The starting design was an antibody Fv seated against the molybdopterin synthase sulfur carrier subunit, with both chains sharing a patch of helices, loops and a short stretch of strand. All structures and outcomes here were computed from models of the interface, not measured.

Target: MIKVLFFAQTRELVGVDELQLDGEFDTVEAVRCHLVAQEGKWDLALEEGKLLAAVNQSIVPLEHPIQSGDEVAFFPPVTGG

Starting design: VH: QVQLQESGPGLVKPSETLSLTCTVSGFSIDDHTWHWVRQAPGKGLEWLGVIYPFGRTTYNTPFTSRLTISVDTSKNQFSLKLSSVTAADTAVYYCARDEERALAHWGQGTLVTVSS VL: EIVLTQSPDFQSVTPKEKVTITCRASQSVDNLLHWYQQKPDQSPKLLIKHASTLQSGIPSRFSGSGSGTDFTLTINSLEAEDAATYYCQQDFGKWDTFGQGTKLEIK

Co-folded model of the target and the binder:
Amino acid sequence: MIKVLFFAQTRELVGVDELQLDGEFDTVEAVRCHLVAQEGKWDLALEEGKLLAAVNQSIVPLEHPIQSGDEVAFFPPVTGG
Amino acid sequence: QVQLQESGPGLVKPSETLSLTCTVSGFSIDDHTWHWVRQAPGKGLEWLGVIYPFGRTTYNTPFTSRLTISVDTSKNQFSLKLSSVTAADTAVYYCARDEERALAHWGQGTLVTVSS
Amino acid sequence: EIVLTQSPDFQSVTPKEKVTITCRASQSVDNLLHWYQQKPDQSPKLLIKHASTLQSGIPSRFSGSGSGTDFTLTINSLEAEDAATYYCQQDFGKWDTFGQGTKLEIK
């Protein structure tokens, strides 16, 4: 189980604060791809190159490994507001 | 409080275009995501499509060639047009507002009958 | 397209009993599954969003559980006013889909 959090404009575009993932994901990028593959609200909100990520409150690159129980956050490079 | 009200003709002839409008009060239409859902008599709910705040639309696969969803911000309305209708398009049509990915607010529905 | 299959299609139940309705998705929808109640001649009403979050104004006898592909709506101690058709809906995929519905009647 991976918890995904969305902040700032990313949260507004996705439409939810958080998501519980069902499945196993090796990296933050695997999570992003899982969501983006569904298109709709996902692909514009999570566009590569316009997105920062954190794992357990530490900013990381998208290639960063993750494991069950981790908390992954997505947010824009310029914090809202 | 949010209120949604569907309006349009209750009877449409086969091969013509079904046209409905949803009038929204309590919220600006520009900043929200809006859906159309229908229900044929005695049947389940069928999702038709969605329009997002930035104008992007997504239509259910059977309707991609016939369905148009649009927004009129000056009237705080969004609309549905379904072309080339048949009797299979007879249904109650609902407009709905997306809230945190769920359809939290629904209009009361309007019956559209497709008949000669 | 993500297909949602509800079970049962129909159930006749006695007041005060526990009722369980299931929804199975053809692929994972994570927790983006929602439950609606629709009474005759009324619009659907959102009961539960995100698999388990009970909506304001909905009685606490309703609860939801599950994630991924298998979801359950539970009504503890059924009341007569709960006679309705219940739908699950997902909005994880590109296209939203509804389950076929489960009709509950009171004996």

Binder residues carry H: for the heavy chain or L: for the light, and unprefixed residues belong to the target. Numbering is sequential along each chain.

On the heavy side, H:Y52, H:D98 and H:R101 gathered around K41, and H:F54 rested on L13. H:R56 formed a salt bridge with D43, as did H:E100 with R11. CDR-L1 ran along L19 to D22, while in CDR-L3, L:F92 lay against H34, L35, Q38 and W42, and L:K94 paired with E39.

The first variant was H:R101→L in CDR-H3. The arginine hydrogen-bonded to the V14 backbone and leaned on V16, W42 and K41, placing two positive charges close together. The change greatly improved predicted affinity, and this became the working design. Leucine kept contact with V16 and K41, and hydrogen bonds appeared from L:S67 to D22 and from the L:D91 backbone to K41. A compact, neutral side chain probably suited this greasy spot while relieving the repulsion.

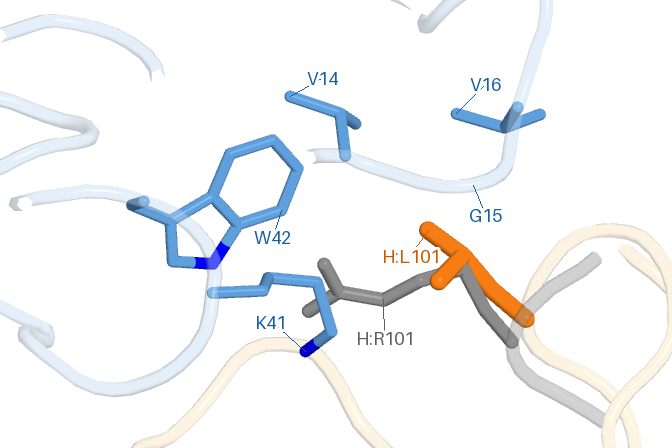
H:R101→L beside V14, V16, K41 and W42, with the old side chain gray, the new one orange and target residues blue. The close-ups each come from a single predicted structure, whose polar contacts are dashed; only those that persist from model to model count as bonds in the text.

Next came L:N31→Y, L:D91→G and L:K94→H together. The asparagine touched Q20, the aspartate's backbone bonded to K41, and the lysine had its E39 salt bridge and a backbone bond to Q38. Modelled engagement waned sharply, and the set was dropped. No reliable pose emerged. Losing the lysine's charge or loosening CDR-L3 with glycine could have hurt, but no single change could be blamed.

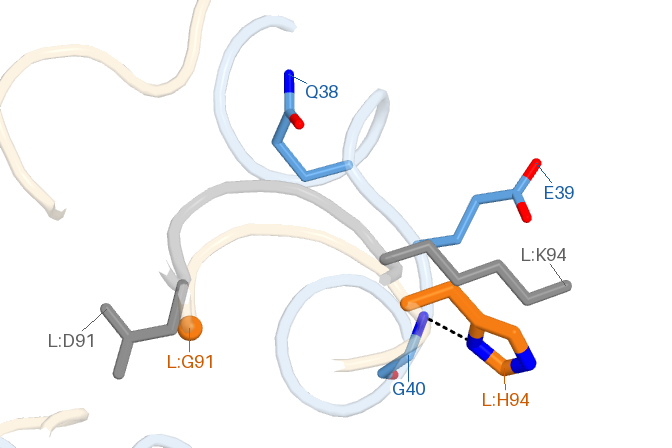
L:K94→H and L:D91→G, shown with Q38, E39 and G40.

L:N31→M alone replaced the asparagine lying against Q20. The bottom line was poorer predicted binding, so asparagine stayed. Methionine only grazed Q20, although H:Y52 picked up G40. A short polar amide seemed a better partner for this strand than a long nonpolar chain.

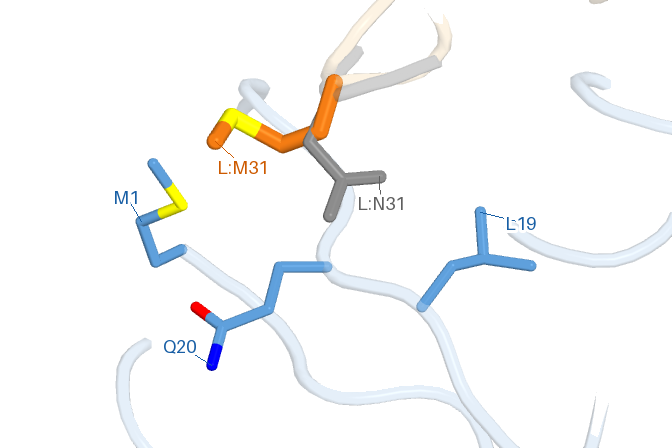
L:N31→M near L19 and Q20.

H:L101→W put a double ring where leucine met V16 and K41. The computed interface was far worse than that of the working design, which kept its leucine. The variant could not be placed with confidence, so overcrowding by tryptophan was plausible but unconfirmed.

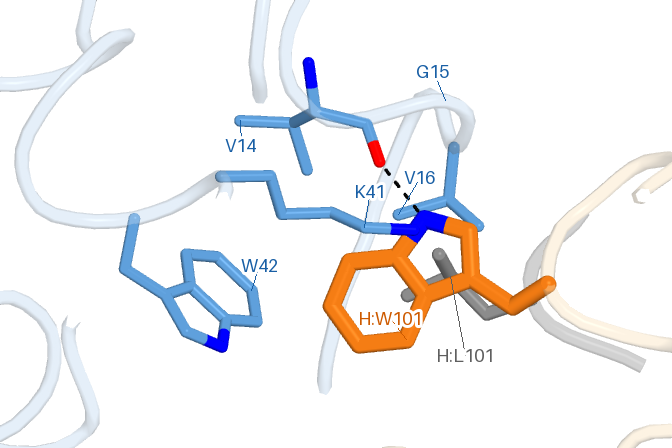
H:L101→W among V14, G15, V16, K41 and W42.

H:A104→L enlarged a CDR-H3 residue that had no consistent contact with the target. With this change, the binder was expected to bind better, and it was carried forward. Leucine made no consistent contact either, so the contacts did not explain the gain. It may have helped support the loop.

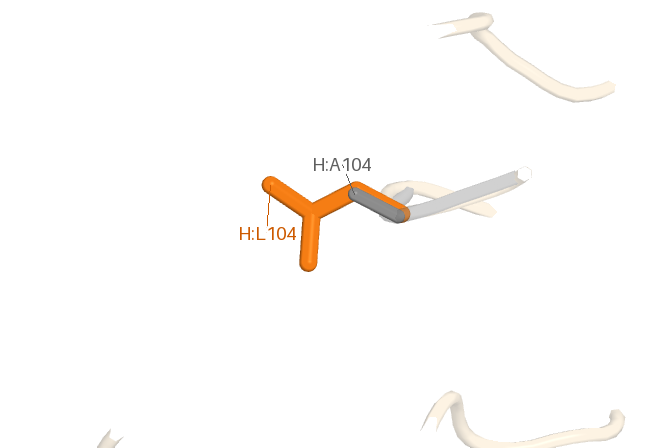
H:A104→L, with no target residue near enough to draw.

The next variant combined L:Q27→H, L:N31→L and L:F92→Q. L:Q27 brushed Q38, and L:N31 by now made two hydrogen bonds to the Q20 backbone. L:F92 pressed on H34 and Q38, with its backbone bonded to W42. Predicted affinity weakened greatly, and none of the three was kept. L:H27 sat clear of the target, L:L31 touched Q20 without the bonds, and L:Q92 gained a bond to H34. L:L32 also lost L19 and W42. That loosened grip by CDR-L1 may have mattered, whichever change caused it.

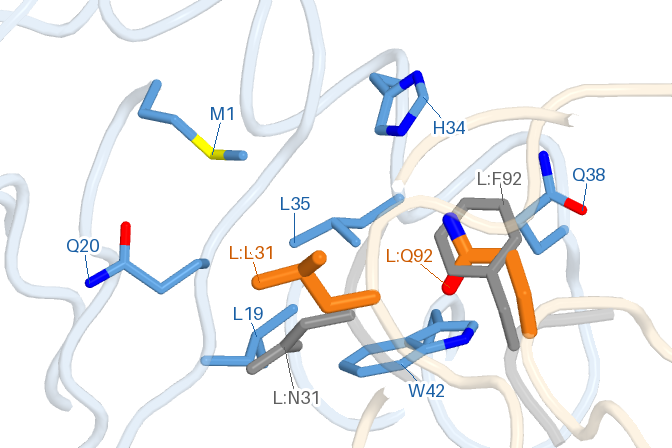
L:F92→Q and L:N31→L with Q20, H34, Q38 and W42.

H:T33→H altered a CDR-H1 threonine with no regular target partner. Engagement waned in the prediction, so threonine remained. Histidine reached K41 and bonded to the L13 backbone, but H:D31 ended up near the like-charged E12, and L:N31 lost packing and a hydrogen bond at Q20. The new contacts apparently came at the expense of the wider fit.

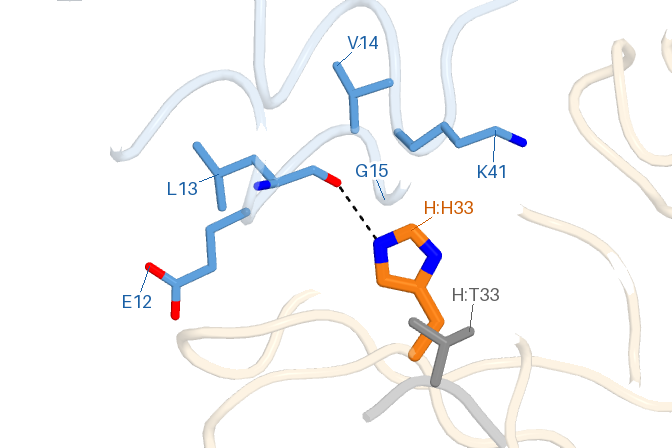
H:T33→H near E12, L13 and K41.

H:E100→A removed a glutamate whose only notable feature in the working design at that point was its closeness to the acidic D17. The upshot was much poorer predicted binding, and the change was discarded. Alanine scarcely reached G15 and V16, while L:D30 and L:N31 each lost a hydrogen bond to the target backbone. Despite the apparent repulsion, the longer side chain may have helped hold the binder in position.

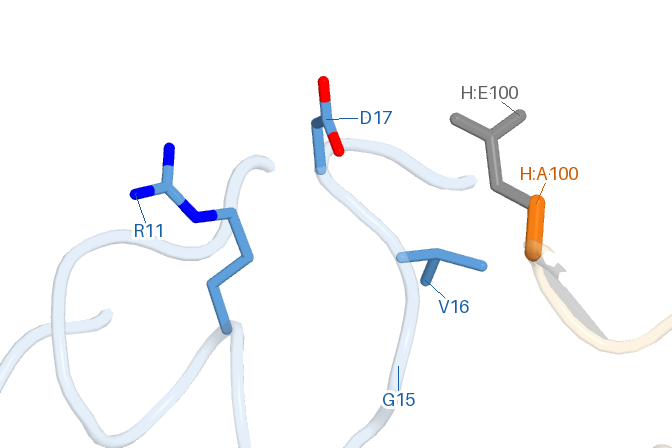
H:E100→A beside R11, G15, V16 and D17.

L:D30→R reversed the charge of a residue that sat against L21 and hydrogen-bonded to H34 and the D22 backbone. The modelled interface fell far short of the working design's, so aspartate stayed. There was no dependable pose to inspect, but a long hydrogen-bond donor would be an unlikely substitute for a short acceptor.

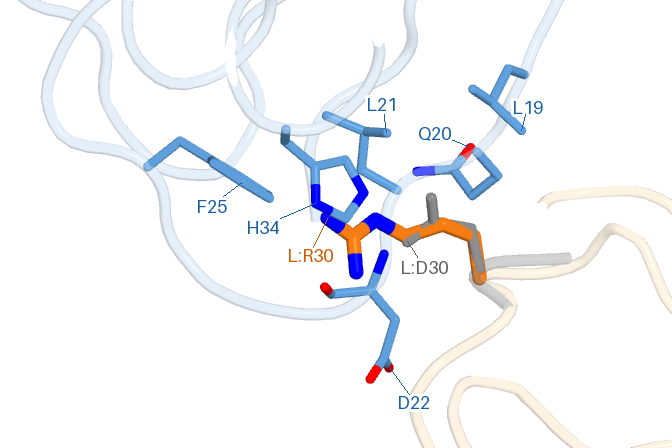
L:D30→R laid onto the earlier design's pose, near L21, D22 and H34.

L:D30→N tested the same contacts with L21, D22 and H34, keeping the shape but removing the charge. With asparagine there, the binder was predicted to bind worse, and it was set aside. It held the D22 backbone bond and touched L19 and L21, but lost the bond to H34. L:S67 also let go of D22, and L:F92 of H34. This suggested that the carboxylate itself mattered, probably as a partner for the histidine.

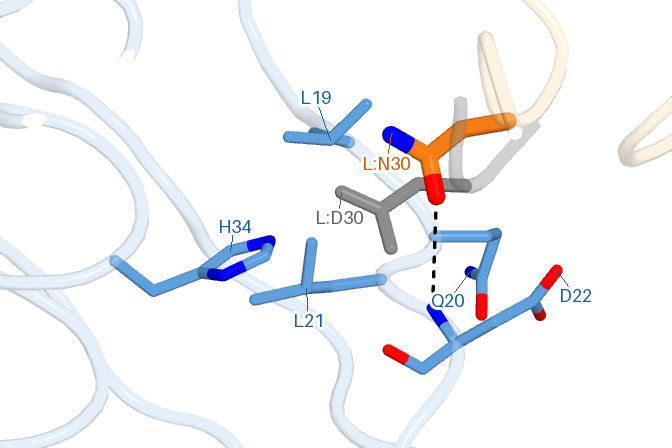
L:D30→N with L19, L21, D22 and H34.

L:F92→W enlarged the ring lying against H34 and Q38. This weakened predicted affinity considerably and was not kept. Tryptophan added contacts with L21, L35 and W42 and a hydrogen bond to Q38, yet L:D30 lost its bond to D22 and L:N31 part of its hold on Q20. The extra bulk probably pushed the target away from CDR-L1, showing how a residue can gain contacts while the interface as a whole suffers.

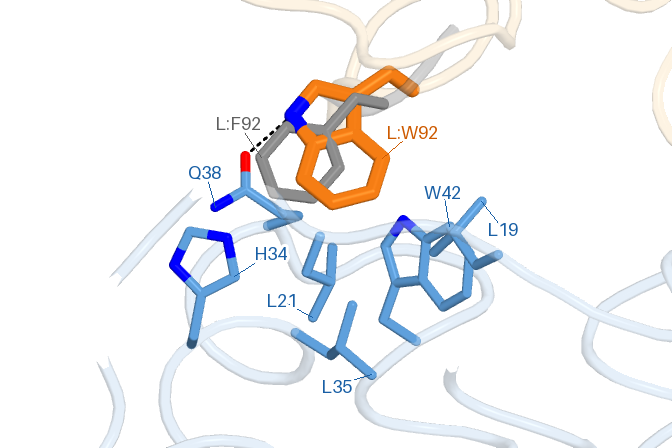
L:F92→W among L21, H34, L35, Q38 and W42.

H:E100→G, H:L101→I and L:F92→L then came as a set. The glutamate lay near D17, the leucine covered G15, V16 and K41, and the phenylalanine met H34 and Q38. Computed engagement fell steeply, leaving the working design as it was. H:G100 and H:I101 only skimmed the target, while L:L92 settled on Q38 and W42. H:F54 lost L13, and L:D30 lost L21 and D22. Thinner CDR-H3 packing was a plausible cause, though this variant could not separate the changes.

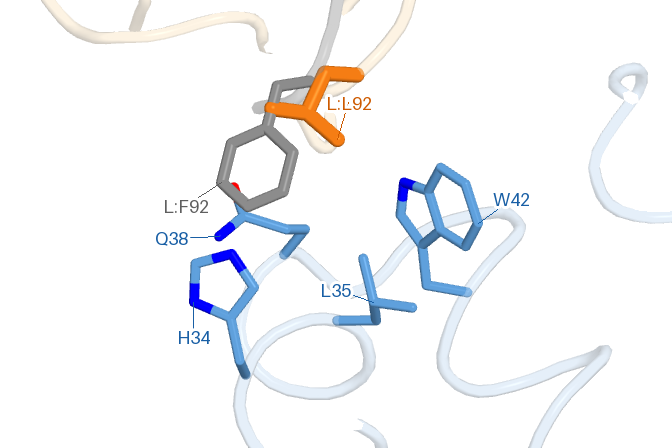
L:F92→L from the combined variant, with H34, L35, Q38 and W42.

L:L32→F replaced a leucine nestled against L19 and W42. The result was much poorer modelled binding, so leucine was retained. Phenylalanine reached V16 and K41 as well, but H:F54 came off L13 and L:D30 off L21. Losses on both chains suggested that the target had shifted to make room for the ring.

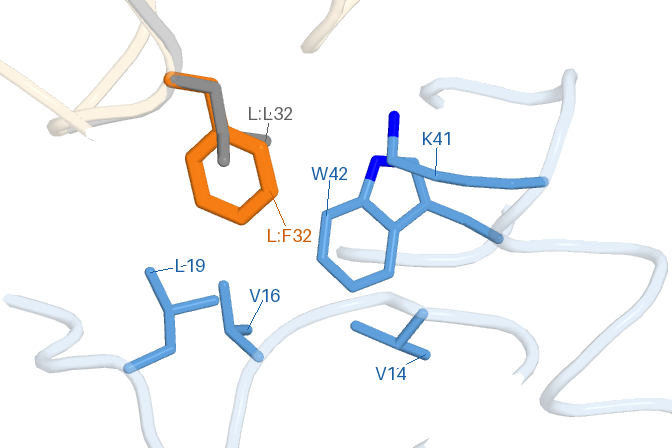
L:L32→F near V16, L19, K41 and W42, with the old binder laid onto the new pose.

L:L32→R brought a charge to that same contact with L19 and W42. Its predicted interface was far worse than the working design's, and it too was dropped. No convincing pose was found. Arginine was presumably too long and too polar for a snug hydrophobic site.

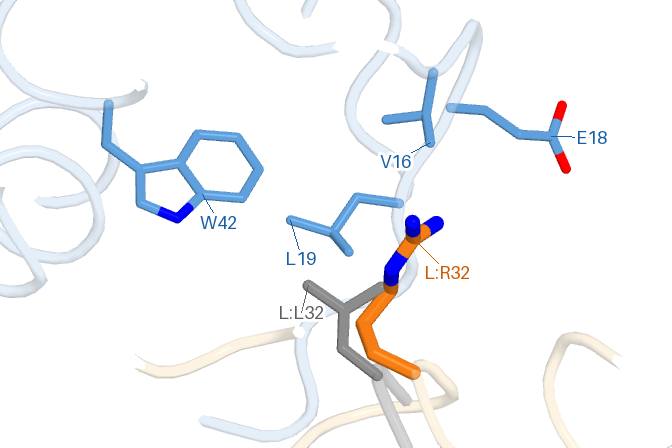
L:L32→R near V16, E18, L19 and W42.

L:F92→L was then made alone, removing the ring that rested on H34 and Q38. With this change, the binder was expected to bind better, and it joined the working design. Leucine fitted against Q38 and W42 and preserved the backbone bond to W42, while H:E100 gained a bond to the D17 backbone. A smaller hydrophobe may have let the whole Fv sit more comfortably. By inference, the earlier set containing this change had suffered from its CDR-H3 changes.

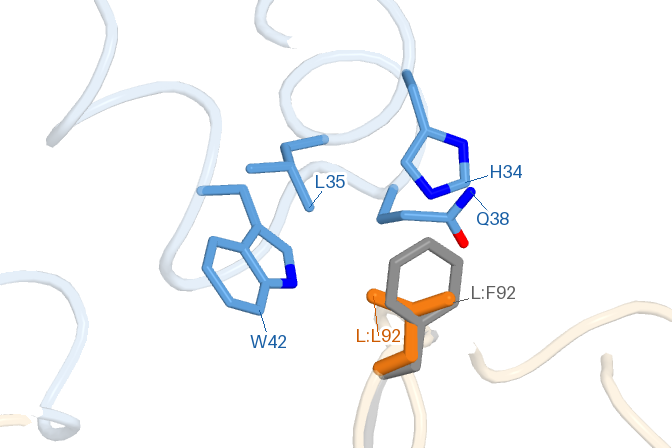
L:F92→L alone, with H34, L35, Q38 and W42.

H:E100→G stripped away a side chain that, though still close to D17, now formed a salt bridge with R11, touched V16 and bonded to the D17 backbone. Predicted engagement waned, and glutamate stayed. Glycine made only glancing contact with G15 and V16, much as alanine had. Glutamate's reach and polar contacts seemed to outweigh the nearby like charge.

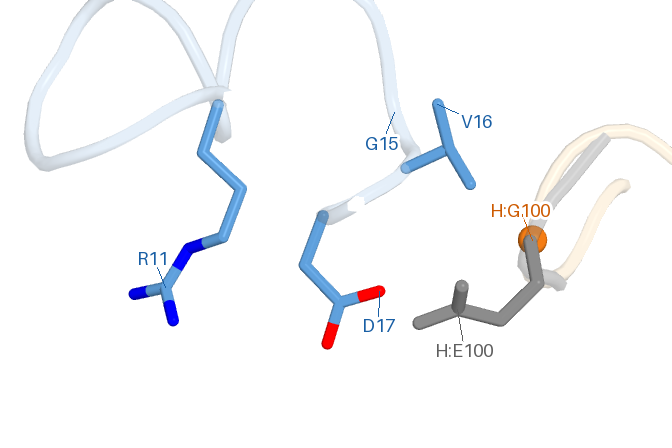
H:E100→G beside R11, G15, V16 and D17.

Another variant combined H:D31→G, H:T33→S and L:D91→T. Neither heavy-chain residue had a lasting target contact, and L:D91 bonded to K41 through its backbone. Predicted affinity improved, and all three were kept. Threonine made the same backbone bond and the other two remained out of contact, so the contacts offered no explanation. Removing two acids might have helped against a fairly acidic patch, but no one change could take the credit.

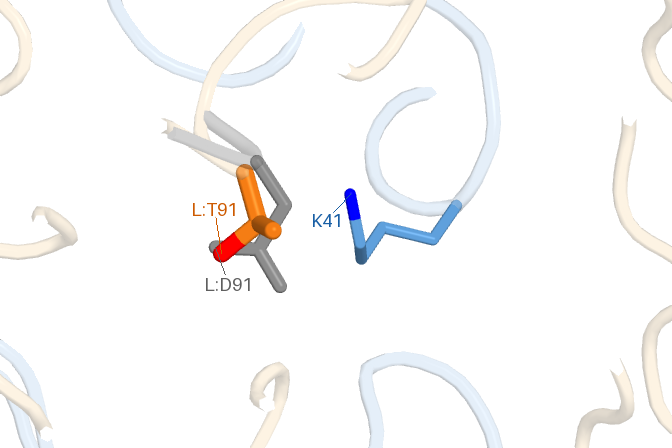
L:D91→T beside K41.

That variant was the best overall and was predicted to bind far better than the start. It carried H:D31→G, H:T33→S, H:R101→L, H:A104→L, L:D91→T and L:F92→L, and its interface was modelled with confidence.

Final design: VH: QVQLQESGPGLVKPSETLSLTCTVSGFSIDGHSWHWVRQAPGKGLEWLGVIYPFGRTTYNTPFTSRLTISVDTSKNQFSLKLSSVTAADTAVYYCARDEELALLHWGQGTLVTVSS VL: EIVLTQSPDFQSVTPKEKVTITCRASQSVDNLLHWYQQKPDQSPKLLIKHASTLQSGIPSRFSGSGSGTDFTLTINSLEAEDAATYYCQQTLGKWDTFGQGTKLEIK

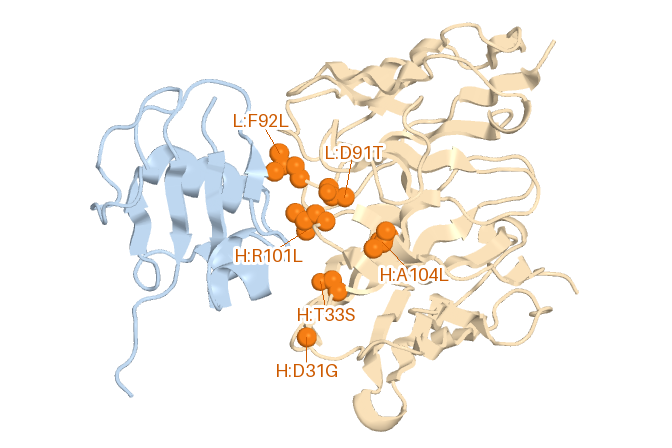
The whole final complex, with the target pale blue, the binder pale orange and side chains that differ from the start as orange spheres.

For this target, the predictions favored medium-sized hydrophobic side chains around W42: leucine at H:101 against V16 and K41, at L:32 against L19, and at L:92 against Q38. Around that core they favored specific polar partners, namely aspartate at L:30 for H34 and the D22 backbone, asparagine at L:31 for the Q20 backbone, and glutamate at H:100 for R11 and the D17 backbone. Leucine at H:104 helped without a steady contact. The aromatics H:Y52 and H:F54 and the salt bridges from H:R56 and L:K94 also remained in the final interface, though none was tested alone.

The predictions argued against arginine at H:101, L:30 or L:32, bulky rings at the three core positions, histidine at H:33, and trimming H:100. They also repeatedly disfavored new contacts that cost CDR-L1 part of its hold on L19 to D22.